# Nanobody variants against kynurenine formamidase

The target is kynurenine formamidase (BNA7) from Scheffersomyces stipitis.

Target sequence: MSEKIVFYGKEQLQRIRIFNYSESNDKTLIVLHGGGWRDPRNSYNDFEDMANYILEEKKATNINIIGIDYRLSPFIKHPVHLIDVLTAFRYILENYKTGQLSIVGHSVGATLLLEILNYVEIIQTGLEQLETSEPSIEELQTLFDFISKNLTFKTMYFLDGIYDVRALLEEYPSYDFFVKSAFVSTVAIEEASQLSWKQHNEAFKIAVDKYEILHSLEDELLSLNQPKLFAKYLQDRKIECSFRTGNWGEHEQVYRSQAVSEHVLQNM

Starting nanobody, numbered sequentially along the chain: EVQLVESGGGLVQPGGSLRLSCAASGFTFDEFYMTWVRQAPGKGLEWVAVIKQDGEAHDYVDSVKGRFTISRDNAKKSLYLQMNSLRAEDTAVYYCARWGSYKEKTVFDYRGQGTLVTVSS

Backbone model:
Amino acid sequence: MSEKIVFYGKEQLQRIRIFNYSESNDKTLIVLHGGGWRDPRNSYNDFEDMANYILEEKKATNINIIGIDYRLSPFIKHPVHLIDVLTAFRYILENYKTGQLSIVGHSVGATLLLEILNYVEIIQTGLEQLETSEPSIEELQTLFDFISKNLTFKTMYFLDGIYDVRALLEEYPSYDFFVKSAFVSTVAIEEASQLSWKQHNEAFKIAVDKYEILHSLEDELLSLNQPKLFAKYLQDRKIECSFRTGNWGEHEQVYRSQAVSEHVLQNM
Amino acid sequence: EVQLVESGGGLVQPGGSLRLSCAASGFTFDEFYMTWVRQAPGKGLEWVAVIKQDGEAHDYVDSVKGRFTISRDNAKKSLYLQMNSLRAEDTAVYYCARWGSYKEKTVFDYRGQGTLVTVSS
């Protein structure tokens, strides 16, 4: 596996890791880490074991693996994490032939996947609440135009995710310390949550063929309430999804599980 | 062993200034965000400020913005908090702390013994 690092922006965490790449590969897996929007110990390297399983142990051919890092709170706030992820996708799609694209998002990475489905309104509303000069309106519109034309997914894998932040804080009030570091206010938290769930009256802006919800029964931080809420939300929109559980370790071990890596490999 | 030792606390009048220092050892200091937290008498811990590894970015709780400045010296493995325009509500034990995983149920994984700041006329 490669240690190649490429920067999609000016900041240290605006980077991707190329675990491997060949132009002739017709599939690409993107991996998107969590860490509560704030933990610098989480990075694209969280998925080293998954990449090693797929590329070295199973010797899978025809698959690229690319990991995305993004800027962290409290130095930036929502929606800047999402803007970084979309900027990373633009960079990847402009510079690499990806073939069929799939993505794994863990924890907050899964939150970001959900937000991608309604990214325009989430970003616009979130930016209204920030006092920032970047990105400019023109830069943002250019990004949105590119994403709307070019980004599609074969499979989105949602791994031990957070989907409804309000429900999360109701179940686990003590998690407010990391949630508050990622948003400028309680109002911003409520609006971001509402926009992810309430305002989807139309088809999602991003085409996704398959939704895969995975949750470890041994996760010590998140109960099954979160993935059940998300599965119900997709069902209410008449979107088929797979919802799987297993004994895949604790919250920060689930993405190191060979069973999870095998499932991802088999369903790309 | 992670060790964090604060100094510089004391009694000061409202409107005064103090500079807190923290000496760090037992870990690679320049690989971590560093933070100050405080505990007022009879209250829980309150996050005060955080600084990135390279010192280029920092953030503060709203109640101290414009009055407090966090800084670090990686060569000396030291963290600082310059506190200006002190108010009675700033009275607390101040802890130097290492920024923790989100799993720690608080903003830090290790803290020092603290240094007392009393703001009183």
């Amino acid at each position: 596996m490669s240690e190649k690092i490429v920067f999609y922006g000016k900041e240290q965490l605006q980077r991707i890791r190329i675990f491997n790449y060949s132009e002739s590969n017709d599939k690409t897996l993107i991996v998107l880490h969590g860490g509560g929007w704030r933990d610098p110990r989480n990075s694209y390297n969280d998925f080293e074991d998954m990449a090693n399983y797929i590329l070295e142990e199973k010797k899978a051919t025809n698959i690229n693996i690319i990991g995305i890092d993004y800027r962290l709170s409290p130095f930036i706030k929502h929606p800047v994490h999402l803007i970084d992820v979309l900027t990373a996708f633009r960079y990847i799609l402009e510079n690499y032939k990806t073939g069929q694209l799939s993505i794994v998002g863990h924890s907050v990475g899964a939150t970001l996947l959900l937000e991608i489905l309604n990214y325009v309104e989430i970003i616009q509303t979130g930016l209204e609440q920030l006092e920032t000069s970047e990105p400019s309106i023109e830069e943002l519109q250019t990004l949105f135009d590119f994403i709307s034309k070019n980004l599609t997914f074969k499979t989105m894998y949602f791994l031990d995710g957070i989907y409804d932040v309000r429900a999360l804080l109701e179940e686990y009030p003590s998690y407010d310390f990391f949630v508050k570091s990622a948003f400028v206010s309680t109002v911003a938290i409520e609006e971001a949550s509402q926009l992810s769930w309430k305002q989807h009256n139309e088809a999602f802006k991003i085409a996704v063929d398959k939704y895969e919800i995975l949750h470890s029964l041994e996760d010590e931080l998140l109960s099954l309430n979160q993935p059940k809420l998300f599965a119900k939300y997709l069902q209410d929109r008449k979107i088929e999804c797979s919802f799987r559980t297993g004994n895949w370790g604790e919250h920060e071990q689930v993405y190191r599980s060979q069973a999870v890596s095998e499932h991802v490999l088999q369903n790309m | 062993e992670v060790q964090l030792v604060e100094s510089g606390g004391g009694l000061v009048q409202p409107g005064g200034s103090l500079r807190l220092s923290c000496a760090a050892s037992g870990f690679t200091f320049d690989e971590f965000y560093m933070t100050w937290v405080r505990q007022a008498p009879g209250k829980g811990l309150e996050w005060v400020a955080v600084i990135k590894q390279d010192g280029e970015a920092h953030d503060y709780v709203d109640s101290v913005k414009g009055r407090f400045t966090i800084s670090r010296d990686n060569a000396k493995k030291s963290l600082y908090l310059q506190m200006n325009s002190l108010r009675a509500e700033d009275t607390a034990v101040y802890y130097c702390a290492r920024w923790g995983s989100y799993k720690e149920k608080t903003v830090f994984d290790y803290r020092g013994q603290g240094t007392l700041v009393t703001v009183s006329s």

All structures and effects of sequence changes described here are computed, not measured.

## K103R and K105Q

Together, the CDR3 changes K103R and K105Q are expected to hurt. In the starting design, K103 rests against target L221 and E252, and K105 against target Y175. The variant cannot be placed reliably, so contacts do not explain the loss. The starting design remains the current lead.

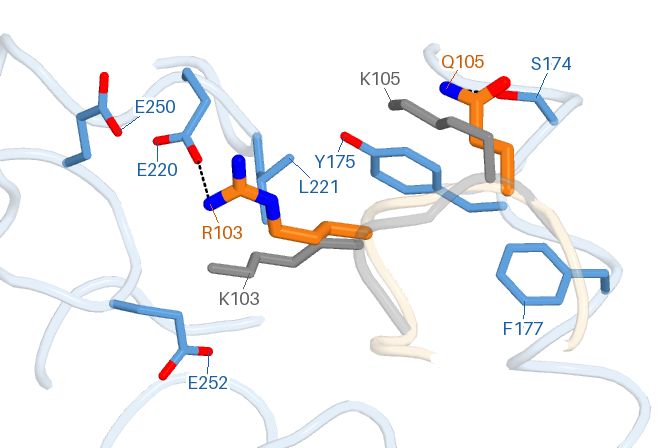
K103R and K105Q near target Y175, L221 and E252, with old side chains gray, new ones orange and target residues blue. The close-ups each come from a single predicted structure, whose polar contacts are dashed; only those that persist from model to model count as bonds in the text.

## Y102T

Predicted affinity decreases with Y102T in CDR3. The tyrosine reaches target G35, G36, F178 and L221 and hydrogen-bonds to D39, H251 and E252. Threonine touches only target Y175, F178 and L221, without those bonds. Gains elsewhere, including a salt bridge from binder K52 to target E11, do not compensate, suggesting that this site needs a larger side chain. The change is dropped.

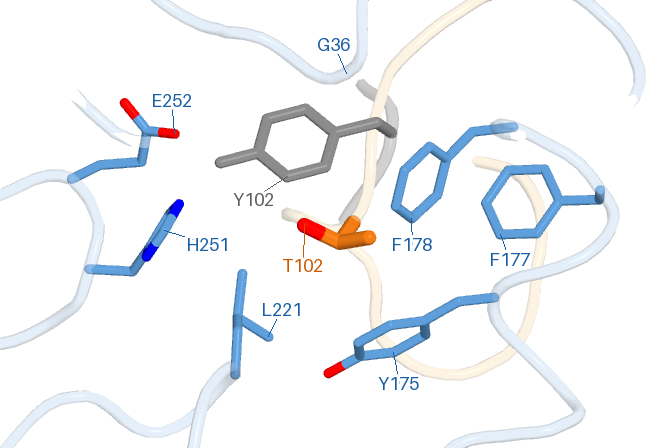
Y102T among target Y175, F178, L221, H251 and E252.

## A57K and Y102W

A57K in CDR2 and Y102W in CDR3 are jointly computed to be favorable. K57 keeps alanine's contact with target F75 and adds a salt bridge to target E11. W102 gives up tyrosine's hydrogen bonds, but adds target Y175 and L222 while retaining G35, G36, F178, L221 and H251. The charge pair, the broader hydrophobic ring or both may be responsible. This variant becomes the current lead.

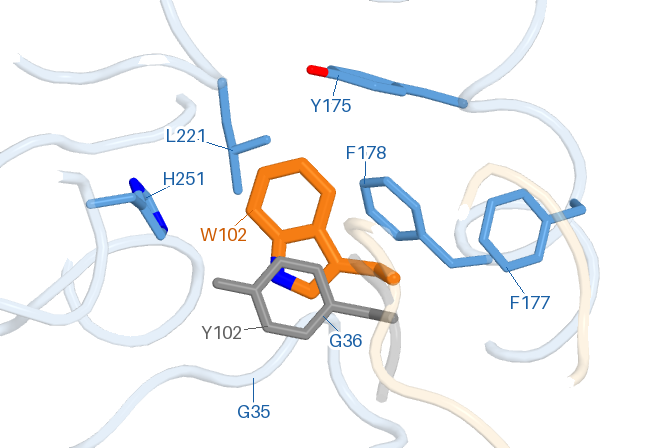
Y102W with target G35, G36, Y175, F178, L221 and H251.

## Y33Q and D59W

Combining Y33Q in CDR1 with D59W in CDR2 is expected to hurt badly. Binder Y33 lies against target P40 and F75, whereas D59 only grazes target P74, F75 and K77. Losing one ring or crowding in another could disturb this patch, but the new pose is too uncertain to tell. Neither change is kept.

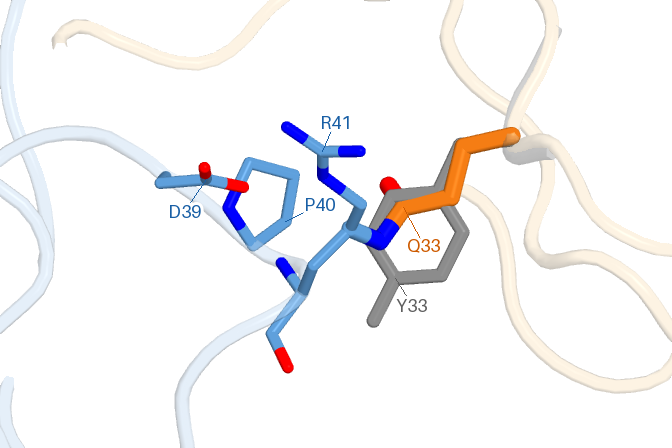
Y33Q near target D39, P40 and R41, with the old binder overlaid on the new pose.

## W102Y and K103D

Predicted affinity decreases sharply with W102Y and K103D in CDR3, so the current lead stands. Both replaced residues touch target L221, and no dependable pose emerges for their successors. Tyrosine at 102 is accommodated in the starting design, which casts suspicion on aspartate, possibly repelled by nearby target E252, though its effect is not isolated.

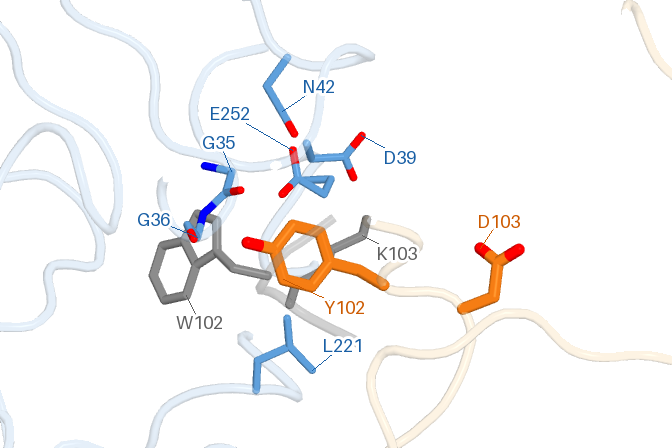
W102Y and K103D near target D39, L221 and E252, with the old binder superimposed on the new pose.

## K52Y and W99K

K52Y in CDR2 with W99K in CDR3 is computed to be strongly unfavorable and is discarded. Binder K52 touches target F75, while W99 lies against target R38 and P74 and hydrogen-bonds to the R38 backbone. Lysine at 99 would remove that ring and bring positive charge near target R38 and R41. This is a plausible cause, but the variant's contacts are unresolved.

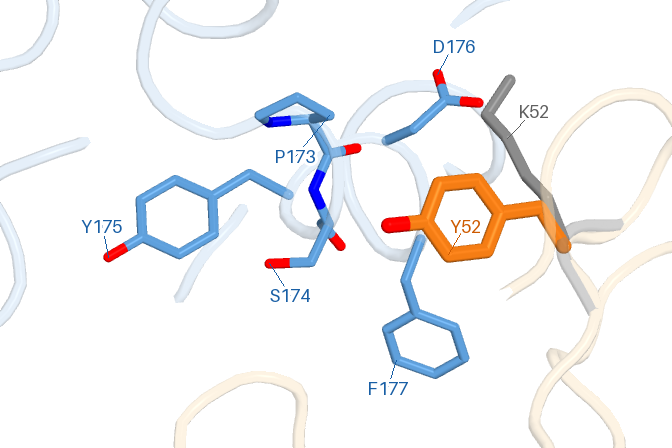
K52Y near target P173 through F177, with the old binder laid over the new pose.

## K52N and H58T

The CDR2 pair K52N and H58T is expected to help greatly, and both are carried forward. Locally, little differs: N52 still meets target F75, and position 58 still only brushes it. Elsewhere, binder D59 gains contact with target F75, and binder W99 with target P40. The smaller side chains may let the surfaces settle together, although the contacts do not fully explain so large a gain.

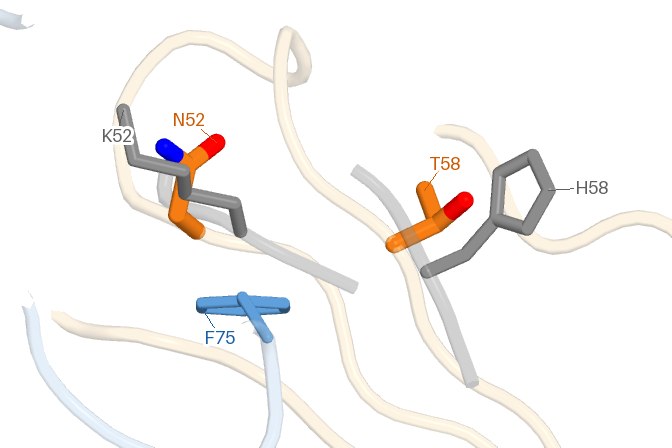
K52N and H58T beside target F75.

## V50Q and K105S

With V50Q in CDR2 and K105S in CDR3, predicted affinity decreases steeply. V50 sits against target P74 and F75, and K105 against target S174 and Y175. A longer, polar glutamine may suit valine's nonpolar patch poorly, while serine may be too short to replace lysine. No reliable pose separates these possibilities, and the current lead is unchanged.

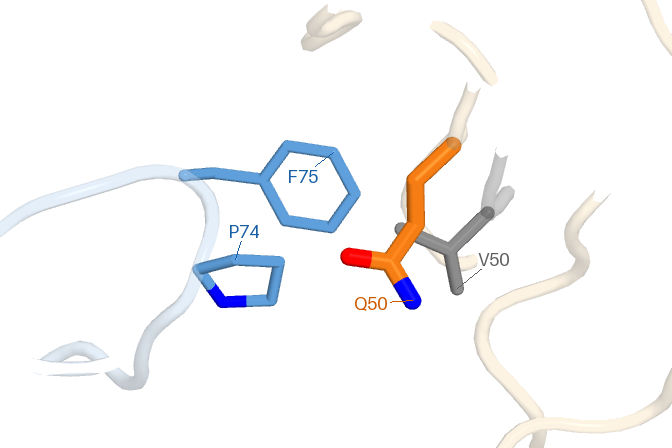
V50Q beside target P74 and F75.

## F32Y and V107W

With F32Y in CDR1 and V107W in CDR3, predicted affinity increases. Y32 keeps a ring against target R41 and adds a hydrogen bond to it. W107, like valine, contacts target F177 and makes a backbone hydrogen bond to target R38, but may cover F177 more fully. Either change could supply the gain, and both join the current lead.

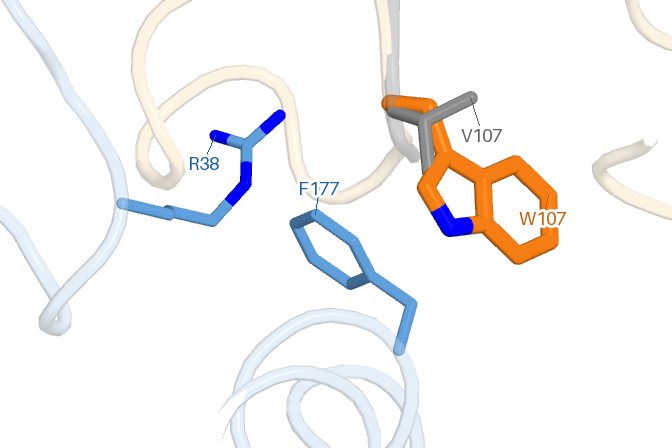
V107W with target R38 and F177.

## K57R and W107F

K57R in CDR2 plus W107F in CDR3 is computed to be unfavorable. R57 preserves the salt bridge to target E11 and the contact with F75, while F107 still engages target R38 and F177. These unchanged partners leave the decline unexplained. The binder keeps K57 and W107.

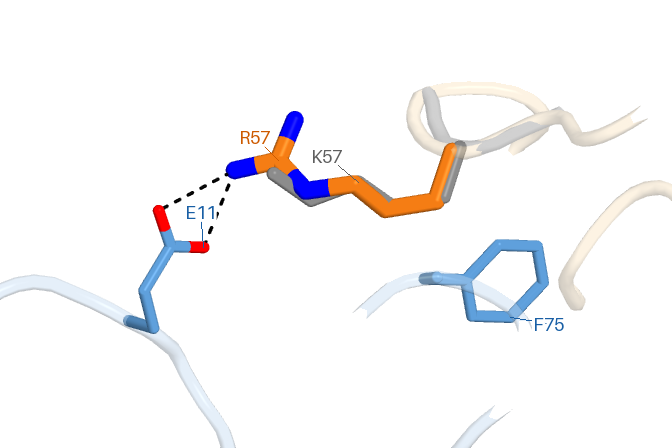
K57R with target E11 and F75.

## Y32F and V50Q

Pairing Y32F in CDR1 with V50Q in CDR2 is expected to hurt severely, and neither is adopted. Phenylalanine lacks the hydroxyl that likely bonds to target R41, but earlier leads tolerate it. Both variants containing V50Q lack a trustworthy pose, which suggests, without isolating the effect, that target P74 and F75 prefer a nonpolar neighbor here.

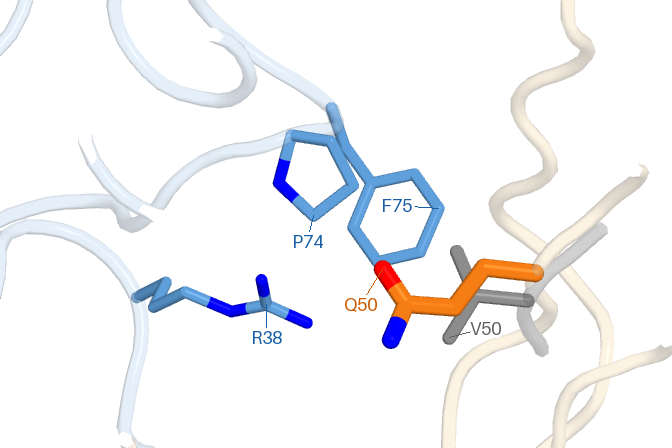
V50Q near target R38, P74 and F75.

## Y32E and W107L

A large decrease in predicted affinity follows Y32E in CDR1 and W107L in CDR3. E32 trades ring contact and a hydrogen bond with target R41 for a salt bridge. L107 touches target F177 and F178 but loses the backbone bond to R38, and binder V50 and D59 lose contact with target P74. The new charge pair apparently cannot offset these losses, so the current lead stays.

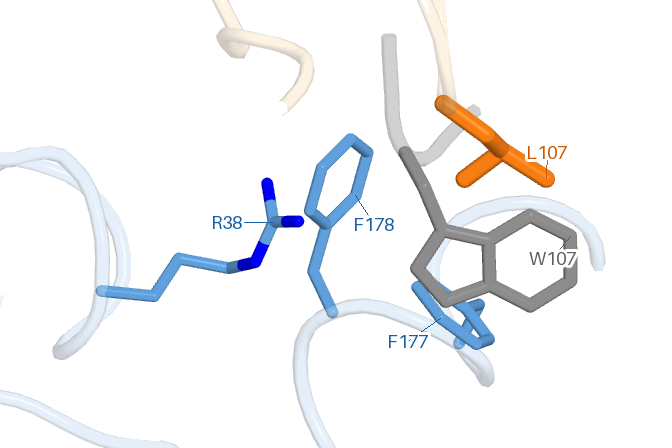
W107L with target R38, F177 and F178.

## Y32F and W99L

The variant carrying Y32F in CDR1 and W99L in CDR3 is computed to be highly unfavorable and is set aside. F32 still touches target R41 but no longer hydrogen-bonds to it. L99 makes a backbone bond to that arginine, yet loses tryptophan's bond to target R38 and its contacts with R38, P40 and P74. The wider losses hint that position 99 matters more.

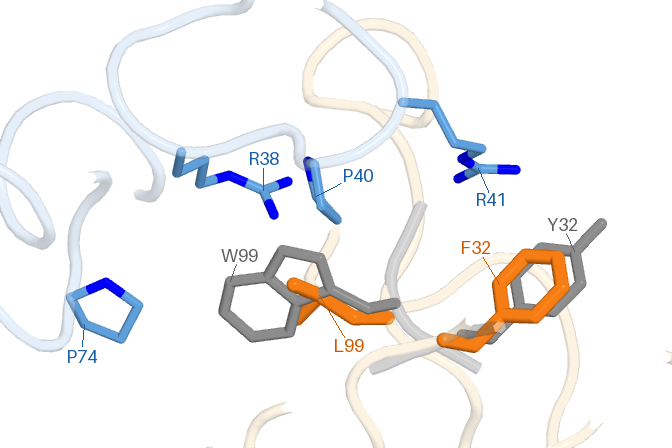
W99L and Y32F near target R38, P40, R41 and P74.

## Y33L

On its own, Y33L in CDR1 is expected to hurt. Leucine keeps the contact with target F75 but loses P40, suggesting that tyrosine's ring spans the two better. A new salt bridge from binder D59 to target K77 does not make up the difference, and Y33 is retained.

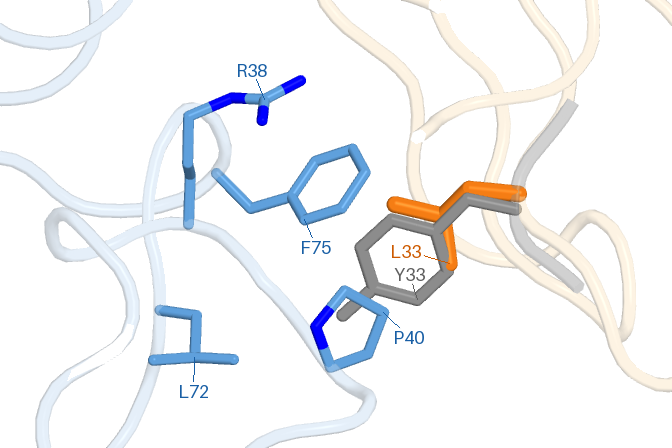
Y33L near target R38, P40, L72 and F75.

## What the predictions favor

The best design carries F32Y, K52N, A57K, H58T, Y102W and V107W. Its interface is confidently modelled, and its predicted affinity is far above that of the start.

Final sequence: EVQLVESGGGLVQPGGSLRLSCAASGFTFDEYYMTWVRQAPGKGLEWVAVINQDGEKTDYVDSVKGRFTISRDNAKKSLYLQMNSLRAEDTAVYYCARWGSWKEKTWFDYRGQGTLVTVSS

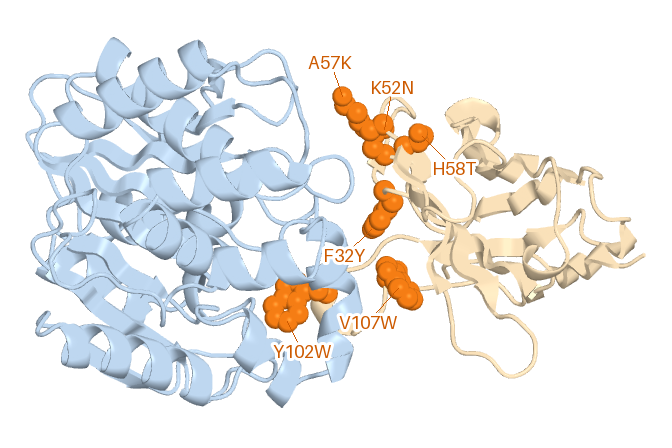
The whole final complex, with the target pale blue, the binder pale orange and side chains that differ from the start as orange spheres.

The predictions favor large aromatic side chains in CDR3: W99 against target R38, P40 and P74, W102 in the site lined by target Y175, F178, L221 and H251, and W107 against target F177. In CDR1, they favor tyrosines, with Y32 bonding to target R41 and Y33 spanning target P40 and F75. Around F75, the preferred CDR2 combines nonpolar V50, compact polar N52 and T58, and K57 paired with target E11.

They argue against shrinking binder positions 33 and 102, each tested alone. Less directly, paired changes warn against replacing W99 or W107, putting glutamine at 50, or placing acidic residues at 32 or 103. An added salt bridge is not expected to rescue a design that gives up aromatic contact on this surface.